Client: The site on this GIY-YIG nuclease family protein from Bacteroidota mixes oily leucines with charged lysines and glutamates. How can a nanobody cover such a surface when stripping water from a charge is costly?

The target is: MESPEYYIYLIESEASGIWYVGLSQNPEERLLQHNKGKSKFTSGHIPWKLLYTEKAGSIGAARKLEKYYKTSSGKRKLKKKLGR

The starting nanobody is: EVQLVESGGGVVQPGGSLRLSCAASGFTLKNAILYWYRQAAGIERELIASIALSGITVYVDSVKGRFTISRDNSENTMYLQMNSLRAEDTGLYYCTASRVTGRDDDSIGYKTYWGQGTLVTVSS

Structure prediction before any mutation:
Amino acid sequence: MESPEYYIYLIESEASGIWYVGLSQNPEERLLQHNKGKSKFTSGHIPWKLLYTEKAGSIGAARKLEKYYKTSSGKRKLKKKLGR
Amino acid sequence: EVQLVESGGGVVQPGGSLRLSCAASGFTLKNAILYWYRQAAGIERELIASIALSGITVYVDSVKGRFTISRDNSENTMYLQMNSLRAEDTGLYYCTASRVTGRDDDSIGYKTYWGQGTLVTVSS
């Protein structure tokens, strides 16, 4: 029996180059939802591409990691990880 | 050198079928998340179908049940089977791969590559 596994994901707009950080049990399905315009924040910047995923574990751990990666320090760490 | 080359586009009547191909070189498709996008004139590109690293497929509602994305690892080629085509399916179709570039126990990085596009025209 398995507990739900949550991931942090990073997507980048092909249209504008901006980044969006989110959490999901299924980042690839969530990406599709963003690209269908199902999220108010991201619908203005479709299409999106997946740059990065990270296993975060529980929902609580995922929320903490998501919050961190949304900060400027977190985004700098992501850029370093991605060679940017 | 990484390349994606689409083929199979053309002119077809409403209700018809086409099969698009996307041949990859410079990397192995099984190690990438694979996508089809389309772009109609005057509209931003839209993601229509994807294959996860696991092989799970996902479709947008407008093509679900009509289009099938698939991968042939022995030919290093991705396909889009398009059935029951409609005028609104007209557009330039791109294949895209998000290639795994780095991996550790808890994280995966990706780099995305695009093909040049293949034109599909649905008209009577």

Consultant: We can compare each mutant with the incumbent, the best design so far. Every structure and effect here is predicted, and none comes from measurement. Numbering runs sequentially along each chain, not by an antibody scheme.

Client: What does I108E do in the binder's CDR3?

Consultant: It is expected to hurt. A hydrophobic side chain becomes an acid, but neither the start nor the mutant has a reliable placement on the target, so contacts cannot say why.

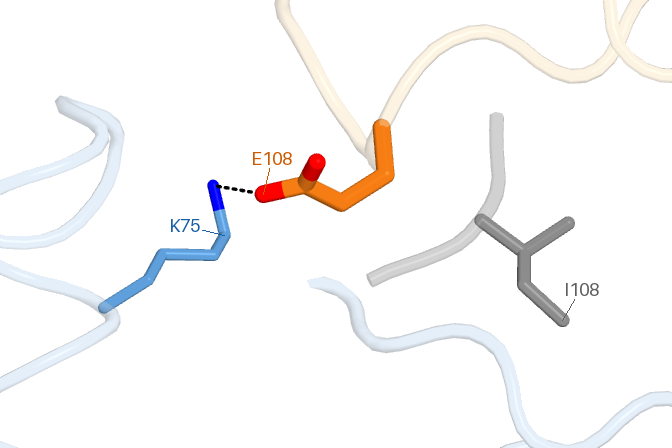
I108E with the old binder overlaid on the new pose, showing the old side chain in gray, the new in orange and target Lys75 in blue. The close-ups each come from a single predicted structure, whose polar contacts are dashed; some don't hold up in repeat predictions, and the text doesn't count them.

Client: And Y110N, in the same loop?

Consultant: Predicted binding is weaker than for the start. An aromatic ring gives way to a small amide, and the binder's position remains uncertain.

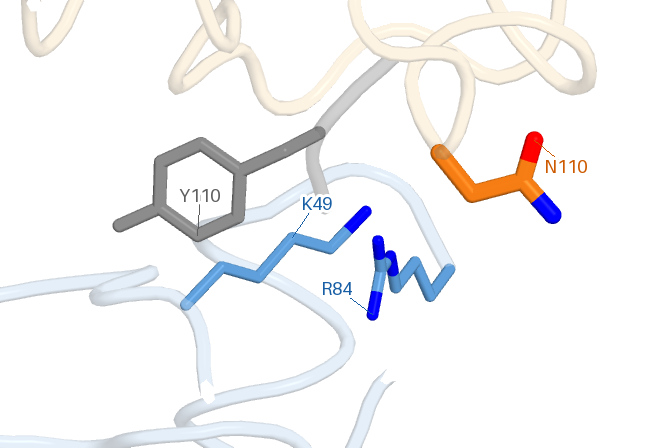
Y110N with target Lys49 and Arg84, the old binder overlaid on the new pose.

Client: What about A52Y in CDR2, with S98M and S107L in CDR3?

Consultant: The calculation disfavors them. All three enlarge small side chains, but no trustworthy interface emerges, and their effects cannot be separated.

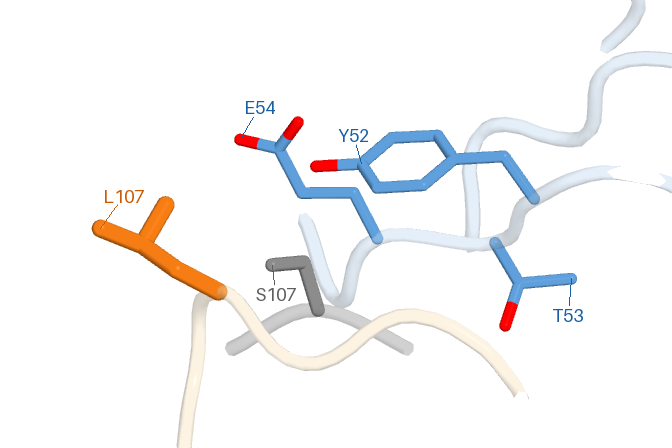
S107L with target Tyr52, Thr53 and Glu54.

Client: How does Y35R in CDR1 fare with D106L and S107Y in CDR3?

Consultant: Together they weaken predicted binding. The binder gains a positive charge and loses a negative one without finding a definite way to dock.

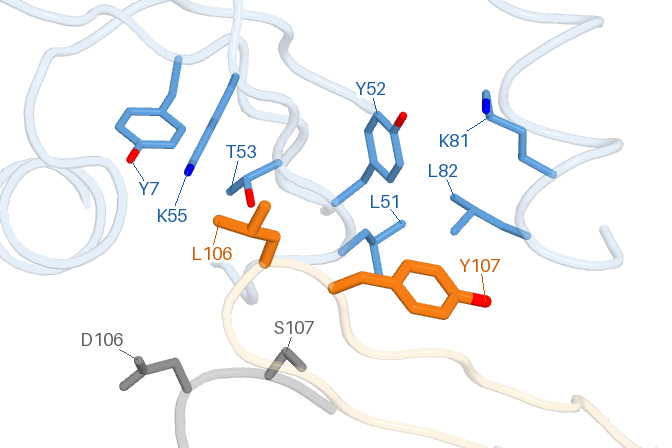
S107Y and D106L with target residues including Tyr52, Thr53 and Lys55, the old binder overlaid on the new pose.

Client: R103E with Y110F, both in CDR3?

Consultant: That pair is expected to hurt. One mutation reverses a charge and the other removes a hydroxyl, with no dependable contacts to explain the result.

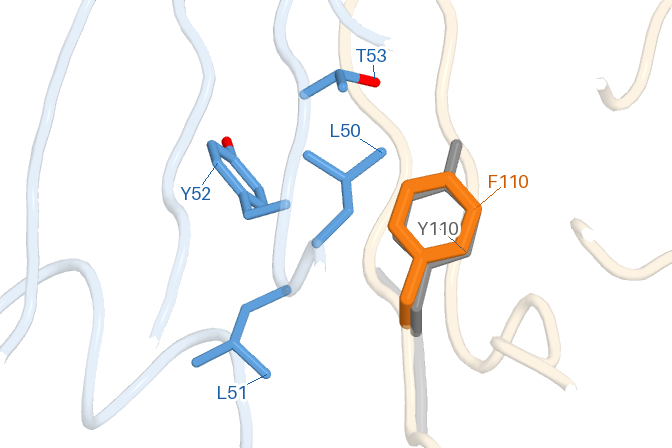
Y110F with target Leu50 through Thr53.

Client: What of R99D in CDR3?

Consultant: This charge reversal is disfavored by the calculation. The geometry of the complex stays unresolved.

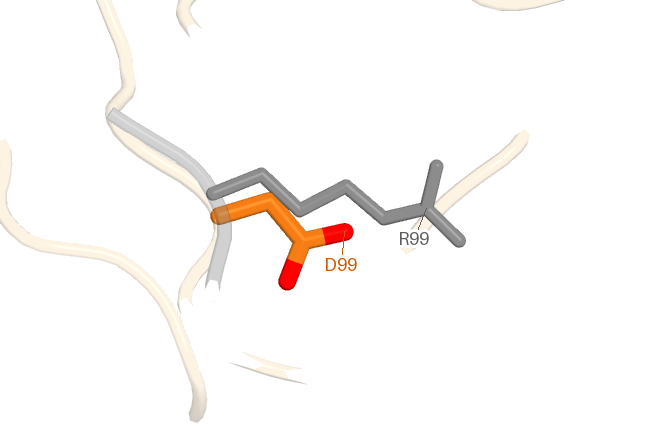
R99D with the old binder overlaid on the new pose and no target residue near enough to draw.

Client: And A52R in CDR2?

Consultant: Predicted binding is weaker. A long cationic side chain replaces a methyl group, but no partner can be assigned to it with confidence.

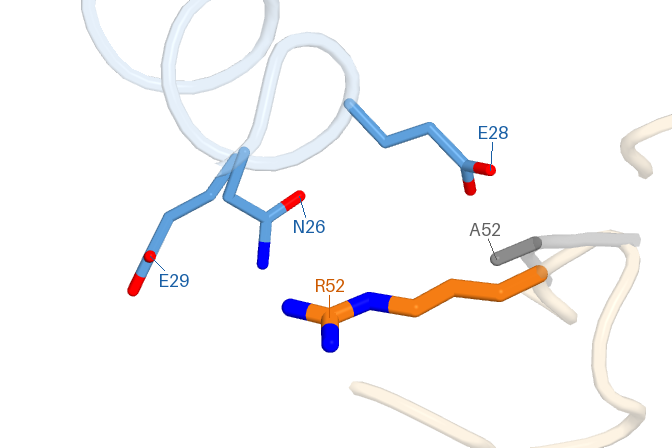
A52R with target Asn26, Glu28 and Glu29.

Client: How about Y110L in CDR3?

Consultant: It is expected to hurt. Leucine keeps hydrophobic character without the ring, though the docking is too uncertain to show what is lost.

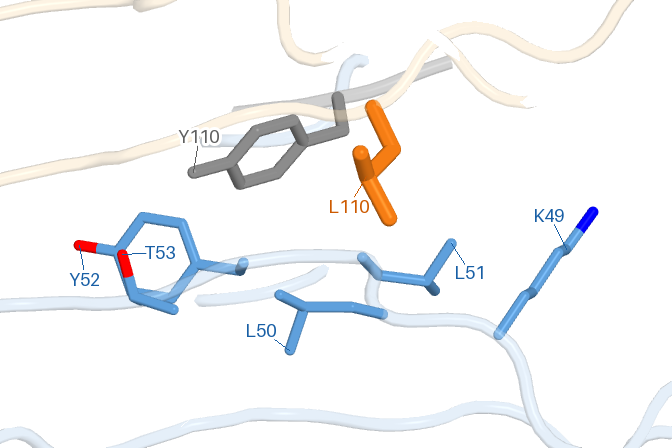
Y110L with target Lys49 through Thr53.

Client: S98M together with I108T, in CDR3?

Consultant: The calculation disfavors the pair. One position becomes oilier and the other more polar, again with no credible interface to interpret.

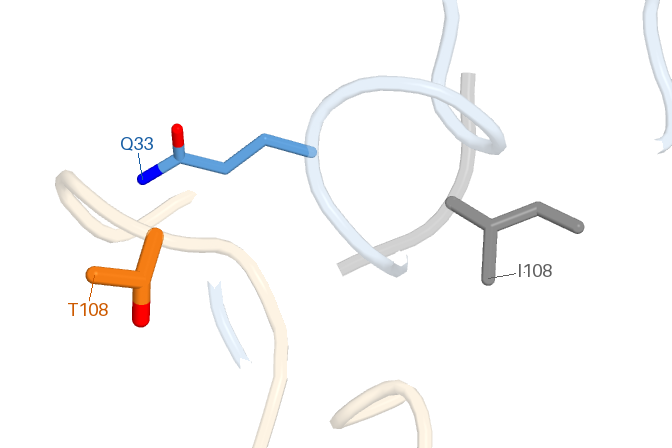
I108T with target Gln33, the old binder overlaid on the new pose.

Client: And S107T with Y110F, in that loop?

Consultant: Predicted binding weakens, conservative as both mutations are. The placement is still doubtful, and the start remains the incumbent.

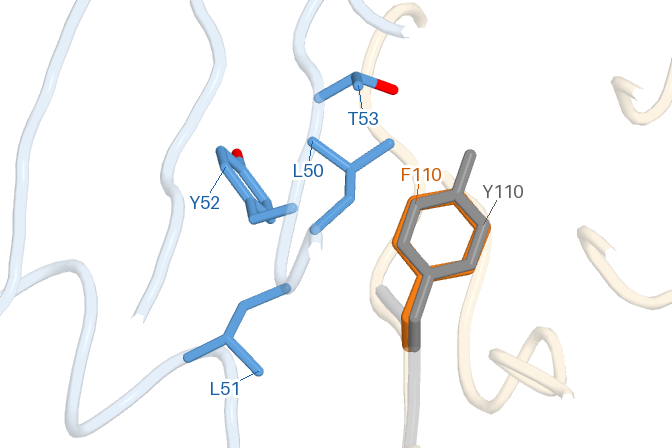
Y110F with target Leu50, Leu51, Tyr52 and Thr53.

Client: What happens with A52I in CDR2 and D106T in CDR3?

Consultant: Predicted binding is stronger, and this mutant becomes the incumbent. The binder now takes a defined position: its Ile52 rests against Glu28 on a target helix, and its Thr106 forms a backbone-to-backbone hydrogen bond with Lys55 on a target strand.

Isoleucine plausibly suits the hydrocarbon stem of that glutamate. The Thr106 bond uses no side-chain atoms, so it does not explain a preference for threonine. Neither mutation can take the credit alone.

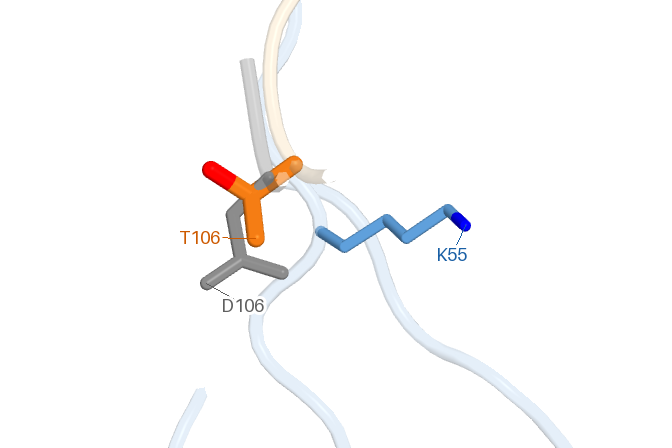
D106T with target Lys55.

Client: On that background, what does T112H do in CDR3?

Consultant: It is expected to help, and is carried forward. Binder Thr112 touches only target Lys49, whereas histidine also reaches Leu51 and hydrogen-bonds to the backbone of Leu50. A flat ring with polar nitrogens seems well suited to lying along this strand.

Elsewhere, binder Ile33 gains target Leu31 and Leu50, and binder Leu47 trades target Leu32 for Pro47. Binder Tyr35 and Val60 lose touch with target Leu31 and Lys36, respectively.

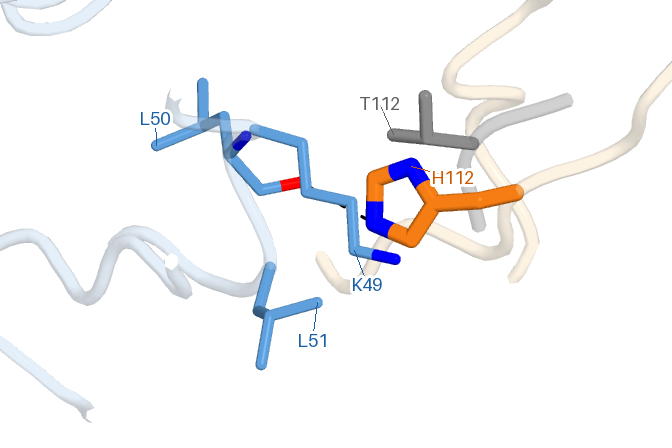
T112H with target Lys49, Leu50 and Leu51.

Client: And H112V at the same position?

Consultant: Predicted binding is much weaker. Valine keeps the contact with target Lys49 but loses Leu51 and the bond to Leu50. Much of the surrounding packing reverts too, although binder Tyr37 gains a hydrogen bond to the backbone of target Trp48. Valine is short and branched like threonine, which suggests that histidine's reach and hydrogen bonding both matter.

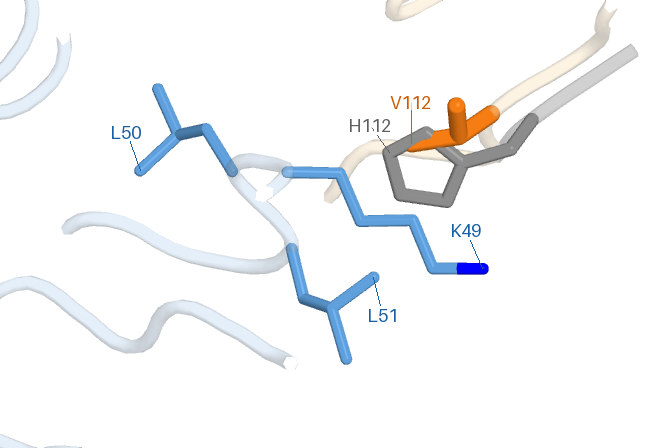
H112V with target Lys49, Leu50 and Leu51.

Client: What about Y110I and H112Y together in CDR3?

Consultant: The calculation strongly disfavors them. In the incumbent, Tyr110 lies against target Leu50, Leu51 and Tyr52 and pairs its backbone with Leu51, while binder His112 holds the same strand. The mutant has no reliable placement at all. Disturbing two neighboring anchors may be the cause, but the blame cannot be divided.

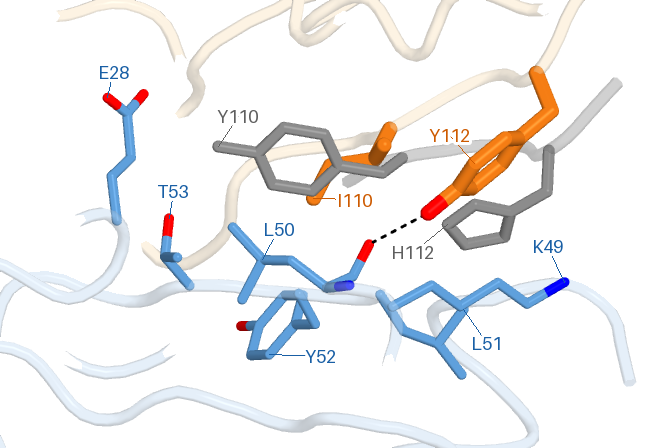
Y110I and H112Y with target Glu28 and Lys49 through Thr53.

Client: How does I33L in CDR1 fare with H112A in CDR3?

Consultant: The pair is expected to hurt badly. The incumbent's Ile33 nestles against target Glu28, Leu31 and Leu50, but this mutant no longer docks convincingly. Alanine cannot supply histidine's ring or side-chain hydrogen bond, which fits the valine result, although leucine's different branching may also contribute.

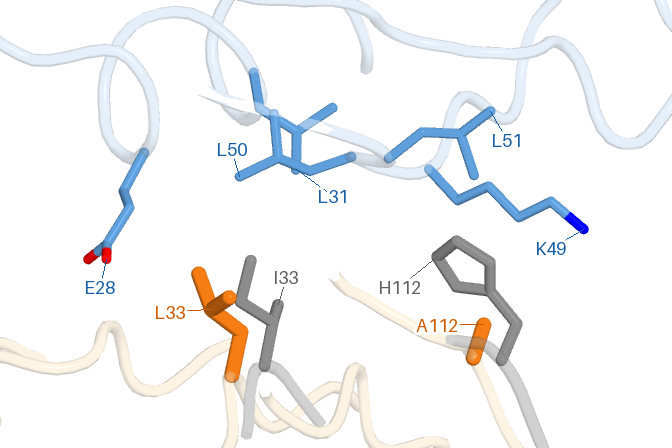
I33L and H112A with target Glu28, Leu31 and Lys49 through Leu51.

Client: What does L53R do in CDR2?

Consultant: Predicted binding is much stronger, making this the incumbent. Binder Leu53 already touches target Glu28 and hydrogen-bonds to it through the backbone. Arginine keeps both interactions and adds a salt bridge, so pairing that acid with a positive charge is the likely benefit.

CDR3 adjusts as well. Its Arg103 now meets target Tyr52 and bonds to the backbone of Lys81, and its Tyr110 reaches target Thr53. Binder Ile33 loses target Leu31 and Leu50.

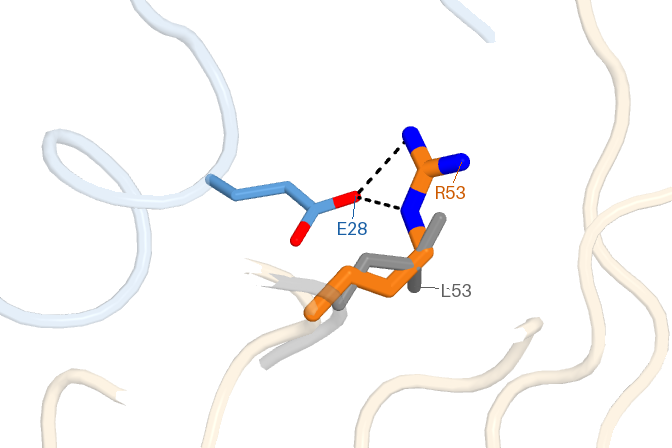
L53R with target Glu28.

Client: And R53E there?

Consultant: It is disfavored by the calculation, so arginine stays. The backbone hydrogen bond to target Glu28 survives, but the packing and salt bridge give way to two negative charges close together. Binder Arg103 loses target Tyr52 and Lys81, and binder Tyr110 also leaves Tyr52, while binder Ile33 regains its leucine contacts. Taken together, leucine, arginine and glutamate suggest that this position prefers a positive charge.

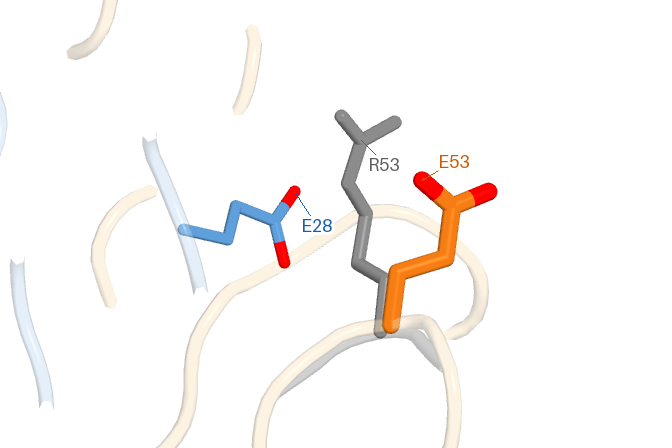
R53E with target Glu28.

Client: What about V58D in CDR2, with I108L and G109I in CDR3?

Consultant: They are expected to help, and all three enter the incumbent. Like valine, binder Asp58 sits against target Leu32 and Lys36, but it adds a salt bridge to the lysine. Binder Leu108 retains isoleucine's backbone pairing with target Thr53. Where binder Gly109 only grazes target Leu51, Ile109 presses against the hydrophobic Tyr52 and Leu82.

Meanwhile, binder Arg103 and Tyr110 lose target Tyr52, the Arg103 bond to target Lys81 goes, and binder Ile33 recovers target Leu50. The new charge pair and the added packing are both plausible causes, but neither is isolated.

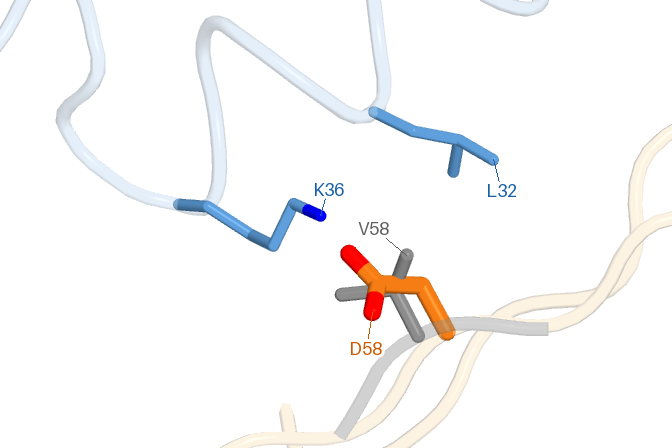
V58D with target Leu32 and Lys36.

Client: What does Y110F do by itself in this CDR3?

Consultant: Predicted binding is essentially unchanged, and the incumbent keeps tyrosine. Phenylalanine preserves the packing against target Leu50 and Leu51 and the backbone bond with Leu51, losing only the hydrogen bond to Glu28. The hydroxyl seems to add little here, perhaps because water serves that acid about as well.

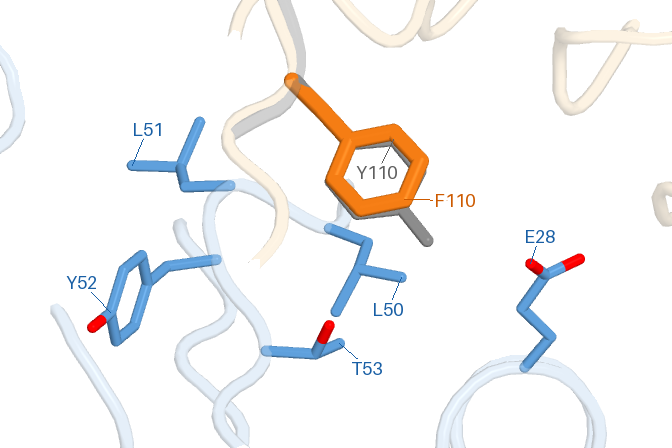
Y110F with target Glu28 and Leu50 through Thr53.

Client: Which design comes out best overall?

Consultant: The one carrying A52I, L53R, V58D, D106T, I108L, G109I and T112H. Its predicted binding is much stronger than the start's, and its interface is modelled with confidence.

Its sequence is: EVQLVESGGGVVQPGGSLRLSCAASGFTLKNAILYWYRQAAGIERELIASIIRSGITDYVDSVKGRFTISRDNSENTMYLQMNSLRAEDTGLYYCTASRVTGRDDTSLIYKHYWGQGTLVTVSS

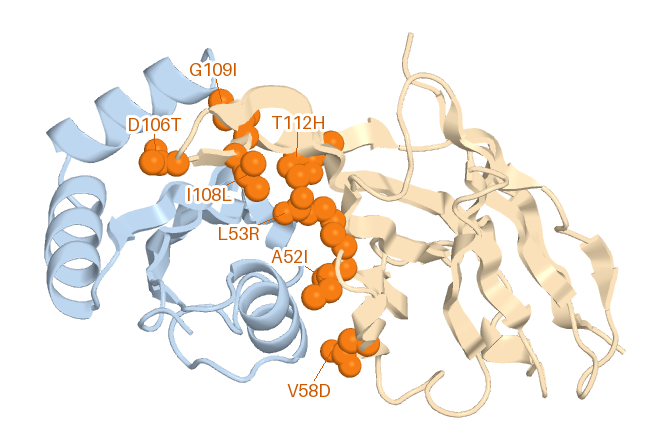
The whole final complex, with the target pale blue, the binder pale orange and side chains that differ from the start as orange spheres.

Client: So what does this target want from a binder?

Consultant: The predictions favor a CDR3 that runs along the target's strand, with binder Thr106, Leu108 and Tyr110 pairing backbones with target Lys55, Thr53 and Leu51. Histidine at binder position 112 has direct support, apparently because it both packs and hydrogen-bonds. Either tyrosine or phenylalanine serves at 110 in the finished interface, and a hydrophobic side chain at 109 covers target Tyr52 and Leu82.

On the helical side, they favor a CDR2 that combines packing with complementary charge. Arginine at binder position 53, facing target Glu28, is the clearest case. Binder Ile52 lies across target Glu28, Glu29 and Leu32, and binder Asp58 pairs with target Lys36, though these two, like Ile109, are favored only as parts of combinations. Binder Ile33 spans helix and strand, while framework Tyr37, Leu47 and Trp114 add further packing.

The predictions argue against an acid at binder position 53, a short side chain such as valine at 112, and the paired replacements of His112 with Tyr110 or Ile33. They favor keeping the strand pairing and hydrophobic contacts intact while placing opposite charges within reach of the target's own.